# Side-chain substitutions in a minibinder against a bacterial PaaI family thioesterase

The target was a bacterial PaaI family thioesterase.

Target sequence: MPAMTPDQLHAFMAESFPQAAHMGFRIEELDDTRIRLRVPMHDRHLRPGGTVSGPTLMWTVDCAFYLLIMGRIGPVALAVTTNLNINFMRKPEPVDVLAEARLLKLGRTLAVGDVTLFSDGKADPVAHATITYAIPTR

Starting minibinder: SELKKLYEYFFALEFISGIANELLEEGDEKLLEPIREFAAKYRYSGLSSEEAKEKLIEELGGNEKMYKIIIKHFKKMSKKFDEYFNQ

The two are predicted to dock like this:
């Protein structure tokens, strides 16, 4: 069972990180090893030409993994990203972005996972990333 | 300009993660811990990479190794930022 529920995570983000909460993300699924996150897209997230920008996708990757880790082990404000590698695979349409993050390893000092990004309504991913956090030694 | 804030987030993330990764690879937990604290303090704050550099130097730049690492990774990120915007 997760250490924090979706409601607790949303409340924590609204209090601790209001700019992130302002993005309007919603946790759709959460368990001990995975999260499904929905982020609505607006004109302000698009590059010229109307596709979702790379930085928006990278933000979504980091946010999804951060929420997953806190869901697993509680509020870990002291997690720092040490690596985020993203592959952009398809043009992201100007619709909601769906992130499916997986926790691949949770060690004493490192959390390692990956995140797959989708445009809502499309089966093929638009991006995939690997991500590592350095967390306080447990 | 919310897209600009997302670009600034991206480059600040690259900058800070580069510092953290180098300290992690060297096993320098004494210097890595304040980087974790910095990241927690400013996560999702909209802080630009220039503002992050200024704050990192102010808070941690008294340590010579940390100062050099901050400058090194800021330069690396700045080159990437210039290339991204087609300098």

All structures and changes in binding described here were predicted by computation, and none was measured.

## L3Y/R43Q

The L3Y/R43Q design was predicted to bind more weakly than the starting binder, which remained the incumbent. Arg43, in a binder loop, had lain against the target's Phe17 and Tyr66, forming a salt bridge with Asp62 and a hydrogen bond to the Ala79 backbone. The shorter, neutral glutamine only grazed Asp62 and Ala79. In the binder's first helix, Tyr3 settled against target Ser53, which leucine had merely brushed. The effects of the two substitutions could not be separated.

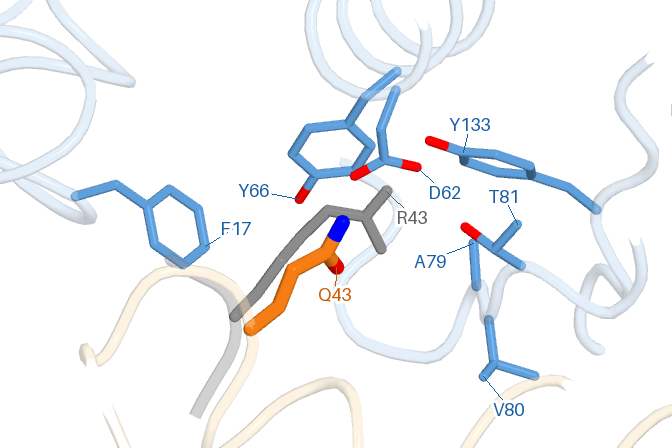
R43Q near target Phe17, Asp62, Tyr66 and Ala79, with the old side chain gray, the new one orange and target residues blue. Each close-up shows one of several predicted models, with close polar atoms joined by dashes; some don't hold up in repeat predictions, and the text doesn't count them.

## F10K/R43A

F10K/R43A was expected to be a far weaker binder than the incumbent. Phe10, in the first helix, had rested on the target's Pro55 and Met58. The variant could not be placed reliably, so its contacts were unknown. Bringing a charge to that nonpolar patch and removing most of the Arg43 side chain were both plausible costs.

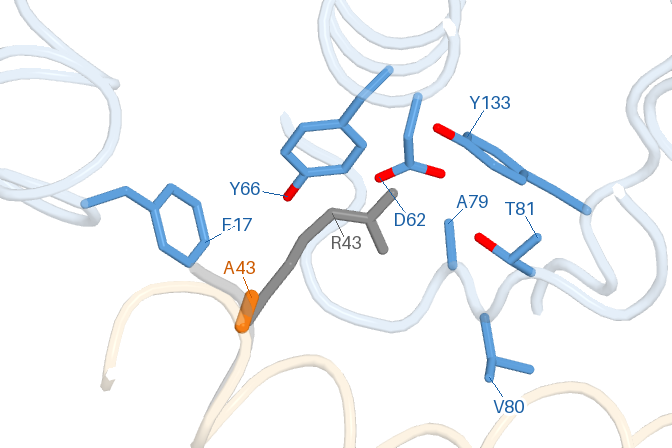
R43A laid onto the earlier design's pose, near target Phe17, Asp62 and Tyr66.

## Y9K/R43N

The pair Y9K/R43N was expected to hurt severely. In the incumbent's first helix, Tyr9 leaned on target Trp59 and hydrogen-bonded to Asp62. No dependable model of the new complex emerged. Lysine lacks the aromatic ring and asparagine lacks arginine's reach and charge, so either substitution could have disturbed the region around Asp62.

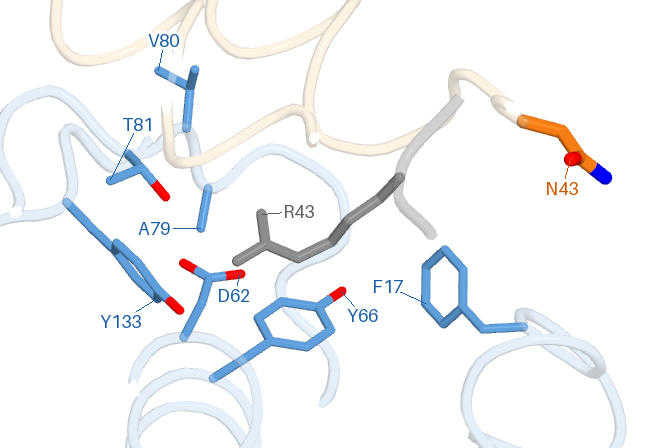
R43N superimposed on the earlier design's pose, beside target Asp62, Tyr66 and Ala79.

## R43Y

With R43Y alone, the design was predicted to bind more weakly. Tyrosine kept no persistent contact with the target, and the neighboring binder residue Tyr44 lost its hydrogen bond to Asp62. Although the site included aromatic residues, a rigid ring apparently could not follow arginine's path to its polar partners.

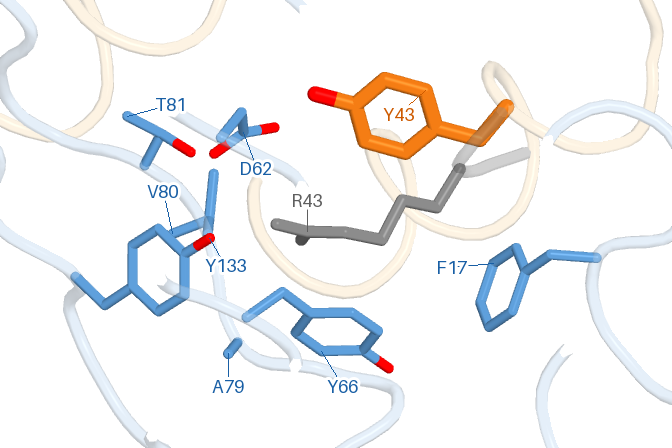
R43Y with target Phe17, Asp62, Tyr66 and Ala79.

## I35T

I35T was expected to hurt greatly. Ile35, in the binder's second helix, had made only glancing contact with target Val80, and the variant's binding mode was uncertain. So small a contact did not explain the result. Threonine, being smaller and more polar, may instead have weakened the binder's own packing.

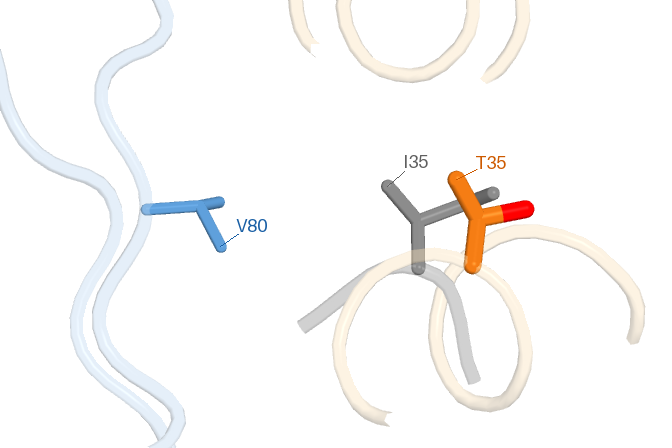
I35T beside target Val80.

## R36I/R43M

The R36I/R43M design was predicted to bind much more weakly than the incumbent. From the second helix, Arg36 had stretched across the target's Leu78, Val80, Ile135 and Pro136, donating a hydrogen bond to the Ile135 backbone. The variant had no trustworthy pose. Methionine could not reproduce the polar bonds of Arg43, and a β-branched isoleucine may have fitted poorly at position 36, but neither was isolated as the cause.

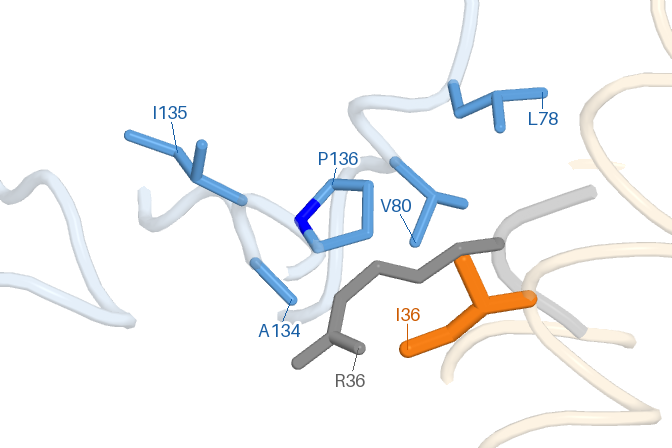
R36I near target Leu78, Val80, Ile135 and Pro136.

## E2M/A20D

A much weaker binder was also expected from E2M/A20D. Both positions lay in the binder's first helix, where Glu2 had formed a salt bridge with target Arg44 and Ala20 had sat against target Val80. The new complex could not be modelled with confidence. Methionine gave up the charge pairing, while aspartate brought a carboxylate to a hydrophobic contact, potentially at a high cost in desolvation.

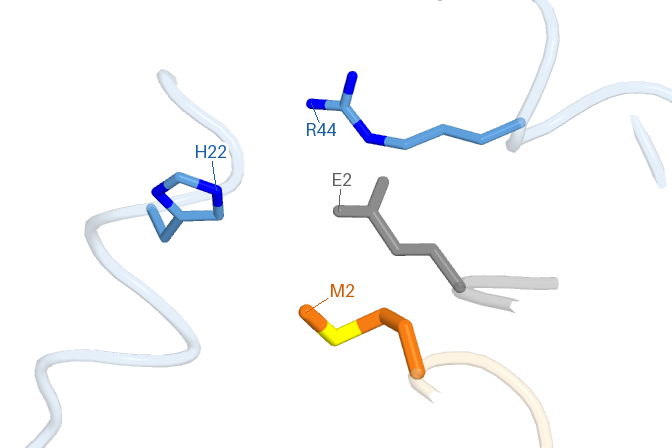
E2M laid onto the earlier design's pose, near target His22 and Arg44.

## R43L

The single substitution R43L was expected to hurt. Leucine scarcely reached target Asp62 and retained none of arginine's other contacts, while binder Tyr44 lost touch with target Met13. Together with R43Y, this suggested that hydrophobic bulk could not replace a flexible side chain with a polar tip.

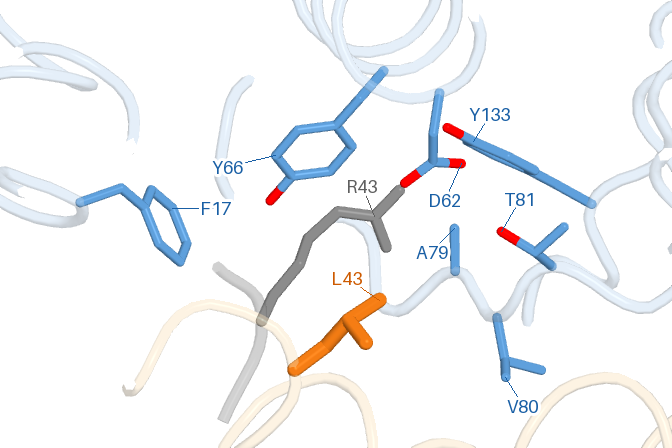
R43L with target Phe17, Asp62, Tyr66 and Ala79.

## R36A/Y44F

R36A/Y44F was predicted to bind more tightly and became the incumbent. Ala36 gave up the hydrogen bond to target Ile135 but still met Leu78, Val80 and Pro136, and binder Glu33 now also touched Pro136. In the binder loop, Phe44 kept tyrosine's contacts with the target's Met13, Phe17, Ala20, Trp59 and Tyr66, losing the hydrogen bond to Asp62 and adding contact with Cys63.

The lost hydrogen bonds were therefore dispensable in this combination. Phenylalanine may have suited the largely nonpolar pocket, and alanine may have let the helix lie closer, although neither could be credited individually.

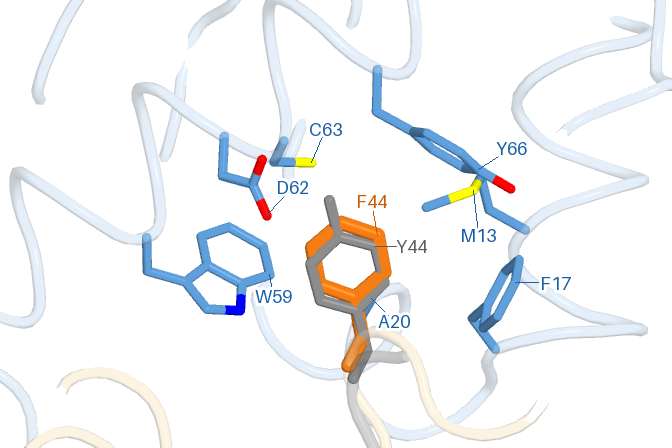
Y44F among target Met13, Phe17, Ala20, Trp59, Asp62, Cys63 and Tyr66.

## E33L

Added to that design, E33L was expected to help, and it was carried forward. Position 33 in the second helix contacted target Pro136 both before and after, while binder Leu6 lost contact with target Trp59. The gain probably reflected better-matched chemistry, since leucine can cover a proline ring without drawing a charge out of water.

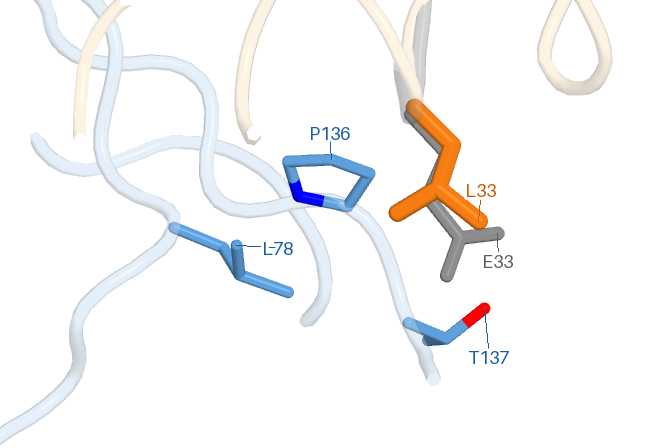
E33L near target Leu78, Pro136 and Thr137.

## S17A/L56A

The S17A/L56A design was expected to be a weaker binder than the new incumbent. Alanine at position 17, in the first helix, touched target Thr82 as serine had, and neither residue at position 56, in the third helix, engaged the target consistently. Elsewhere, binder Leu13 gained contact with target Asp62 as Phe44 lost it, and binder Leu32 reached target Ala134 and Pro136. These shifts offered no clear explanation; loss of the serine hydroxyl or of internal support from Leu56 may have mattered.

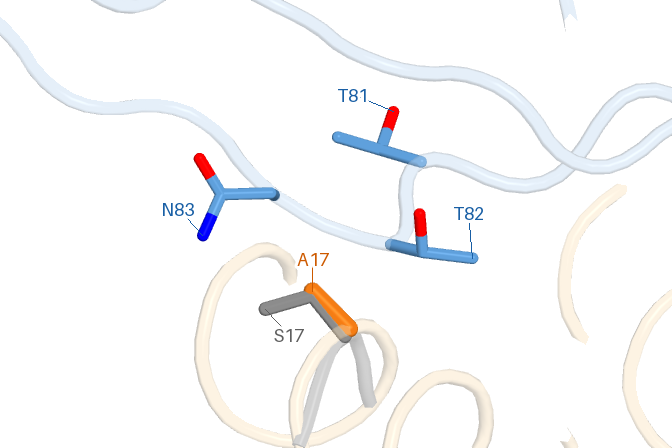
S17A beside target Thr81, Thr82 and Asn83.

## I16D/L24I

I16D/L24I was predicted to bind far more weakly. In the binder's first helix, Ile16 had just brushed target Val80, and Leu24 had rested on target Leu110. The variant's placement was unreliable. Aspartate introduced charge at a hydrophobic position and is a poor helix former, while isoleucine moved the branch point at position 24, so both folding and fit may have suffered.

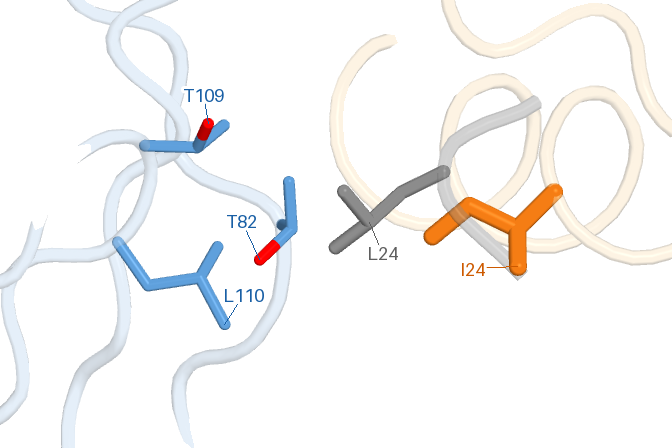
L24I superimposed on the earlier design's pose, near target Thr82, Thr109 and Leu110.

## R43Q

On its own in the current incumbent, R43Q was expected to make little difference, and arginine was kept. Glutamine gave up the salt bridge and the aromatic contacts but hydrogen-bonded to the target's Asp62 and Thr81. Binder Leu6 and Tyr9 also gained contact with target Trp59 and Asp62, respectively.

A positive charge was thus not essential here, perhaps because hydrogen bonds could compensate. The earlier design containing Gln43 had lacked these bonds, but it differed in both its background and its L3Y substitution.

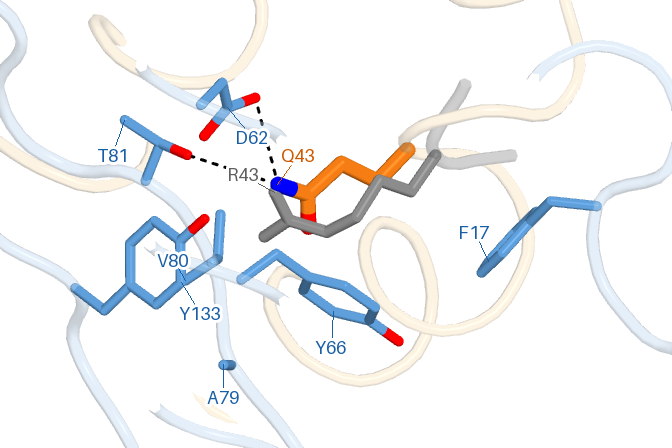
R43Q with target Asp62, Tyr66, Ala79 and Thr81.

## E2D

Predicted binding was essentially unchanged by E2D, which was not adopted. Aspartate formed a salt bridge with target Arg44, which glutamate only touched in this incumbent, while binder Phe44 lost contact with target Trp59. A charge pair at the end of a helix is probably well solvated and may contribute little.

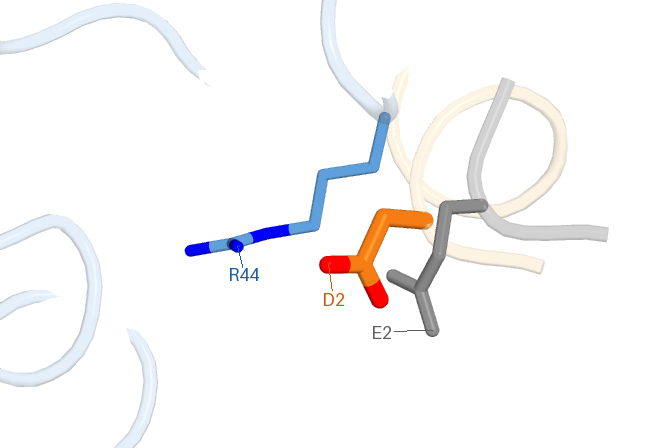
E2D beside target Arg44.

## L6Q

The L6Q design was expected to be a stronger binder and replaced the incumbent. Leu6, in the first helix, had rested on target Thr56. Glutamine instead lay against the target's His45 and hydrogen-bonded to Ser53 and the Arg44 backbone. Further along the helix, binder Ser17 gained a hydrogen bond to the backbone of target Thr81. The amide, able both to donate and to accept, probably satisfied polar groups that leucine could not.

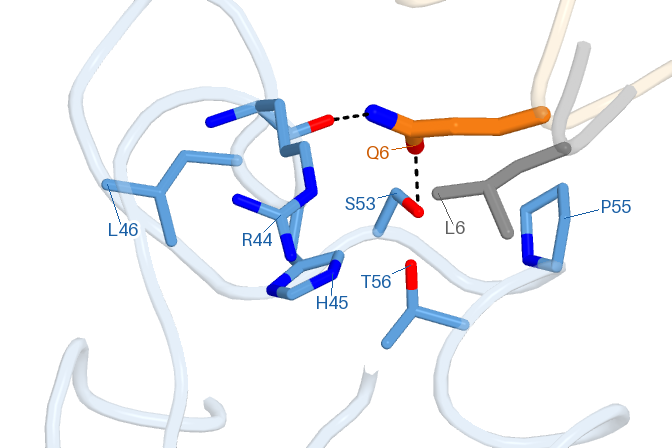
L6Q near target Arg44, His45, Ser53 and Thr56.

## E37K

The charge reversal E37K was expected to hurt and was discarded. Lysine touched target Leu78 from the second helix, as glutamate had, and binder Ala40 gained contact there. However, binder Leu33 lost contact with target Arg138, and binder Ser45 lost its backbone hydrogen bond to target Gln19. Repulsion from the nearby Arg138 may have shifted the helix.

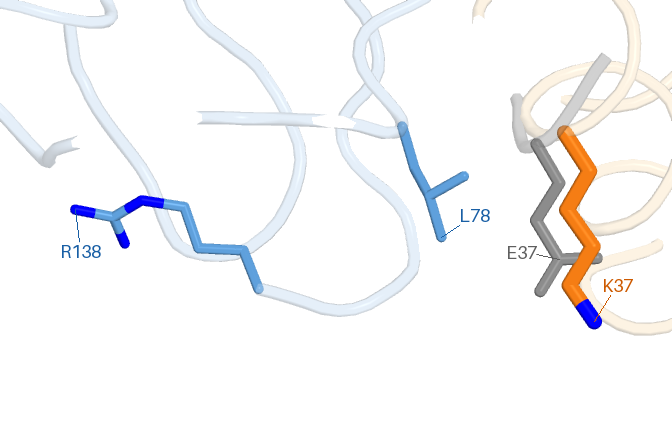
E37K with target Leu78 and Arg138.

## F10M

F10M was predicted to bind about as tightly as the incumbent, so Phe10 stayed. Methionine covered the target's Pro55 and Met58, whereas phenylalanine by then touched only Met58, but binder Ser17 lost its hydrogen bond to target Thr81. The site appeared to accept a sizeable nonpolar side chain without requiring a ring.

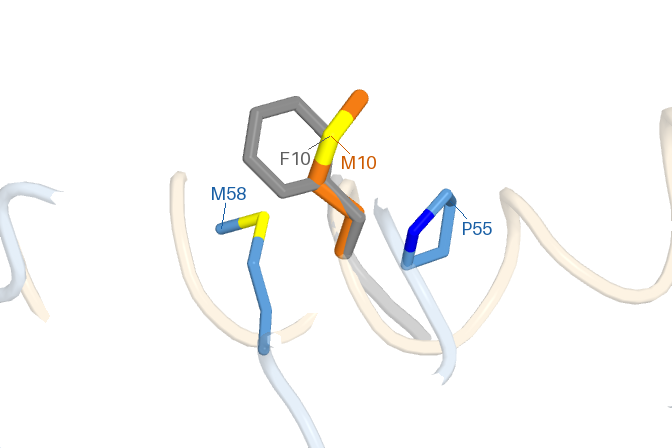
F10M against target Pro55 and Met58.

## The resulting binder

The best design carried L6Q/E33L/R36A/Y44F. It was predicted to bind far more tightly than the starting binder, and its interface was modelled with confidence.

Final sequence: SELKKQYEYFFALEFISGIANELLEEGDEKLLLPIAEFAAKYRFSGLSSEEAKEKLIEELGGNEKMYKIIIKHFKKMSKKFDEYFNQ

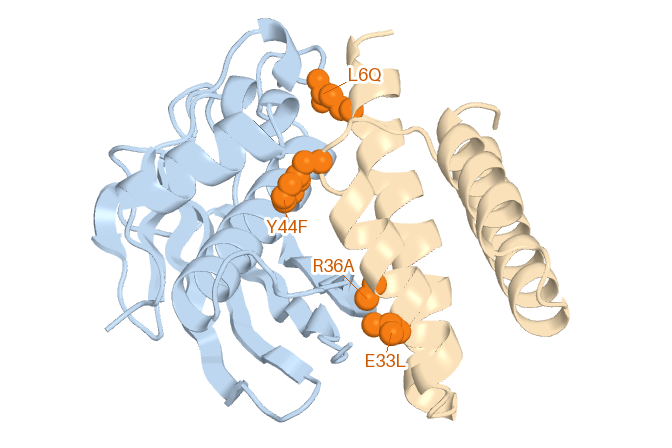
The whole final complex, with the target pale blue, the binder pale orange and side chains that differ from the start as orange spheres.

## What the predictions favored

In the binder's loop, the predictions favored Phe44 in the pocket lined by the target's Met13, Phe17, Ala20, Trp59, Cys63 and Tyr66. Position 43 called for a flexible polar side chain reaching target Asp62 and Thr81: arginine served, glutamine matched it in a later background, and leucine and tyrosine fell short. The backbone of binder Ser45 and Gly46 held target Gln19.

In the first helix, they favored a hydrogen-bonding glutamine at position 6, facing target Ser53 and the Arg44 backbone, and phenylalanine or methionine at position 10, over Met58. Binder Tyr9 stayed on target Trp59 and Asp62, while Leu13, Ser17, Ala20, Asn21 and Leu24 followed the target strand from Val80 to Thr82. Either acidic residue served at position 2.

In the second helix, the preferred residues were leucine at position 33 against target Pro136, alanine at 36 (tested only alongside Phe44), and glutamate over lysine at 37. Binder Glu29 paired with target Arg108 in the final model.

The predictions argued against making Ile35 smaller and polar, despite its minimal target contact. They also cautioned against charges at binder positions 9, 10, 16 and 20, although each was tested only with a second substitution. Overall, they favored nonpolar side chains on the target's nonpolar patches, and polar ones where a partner lay within reach.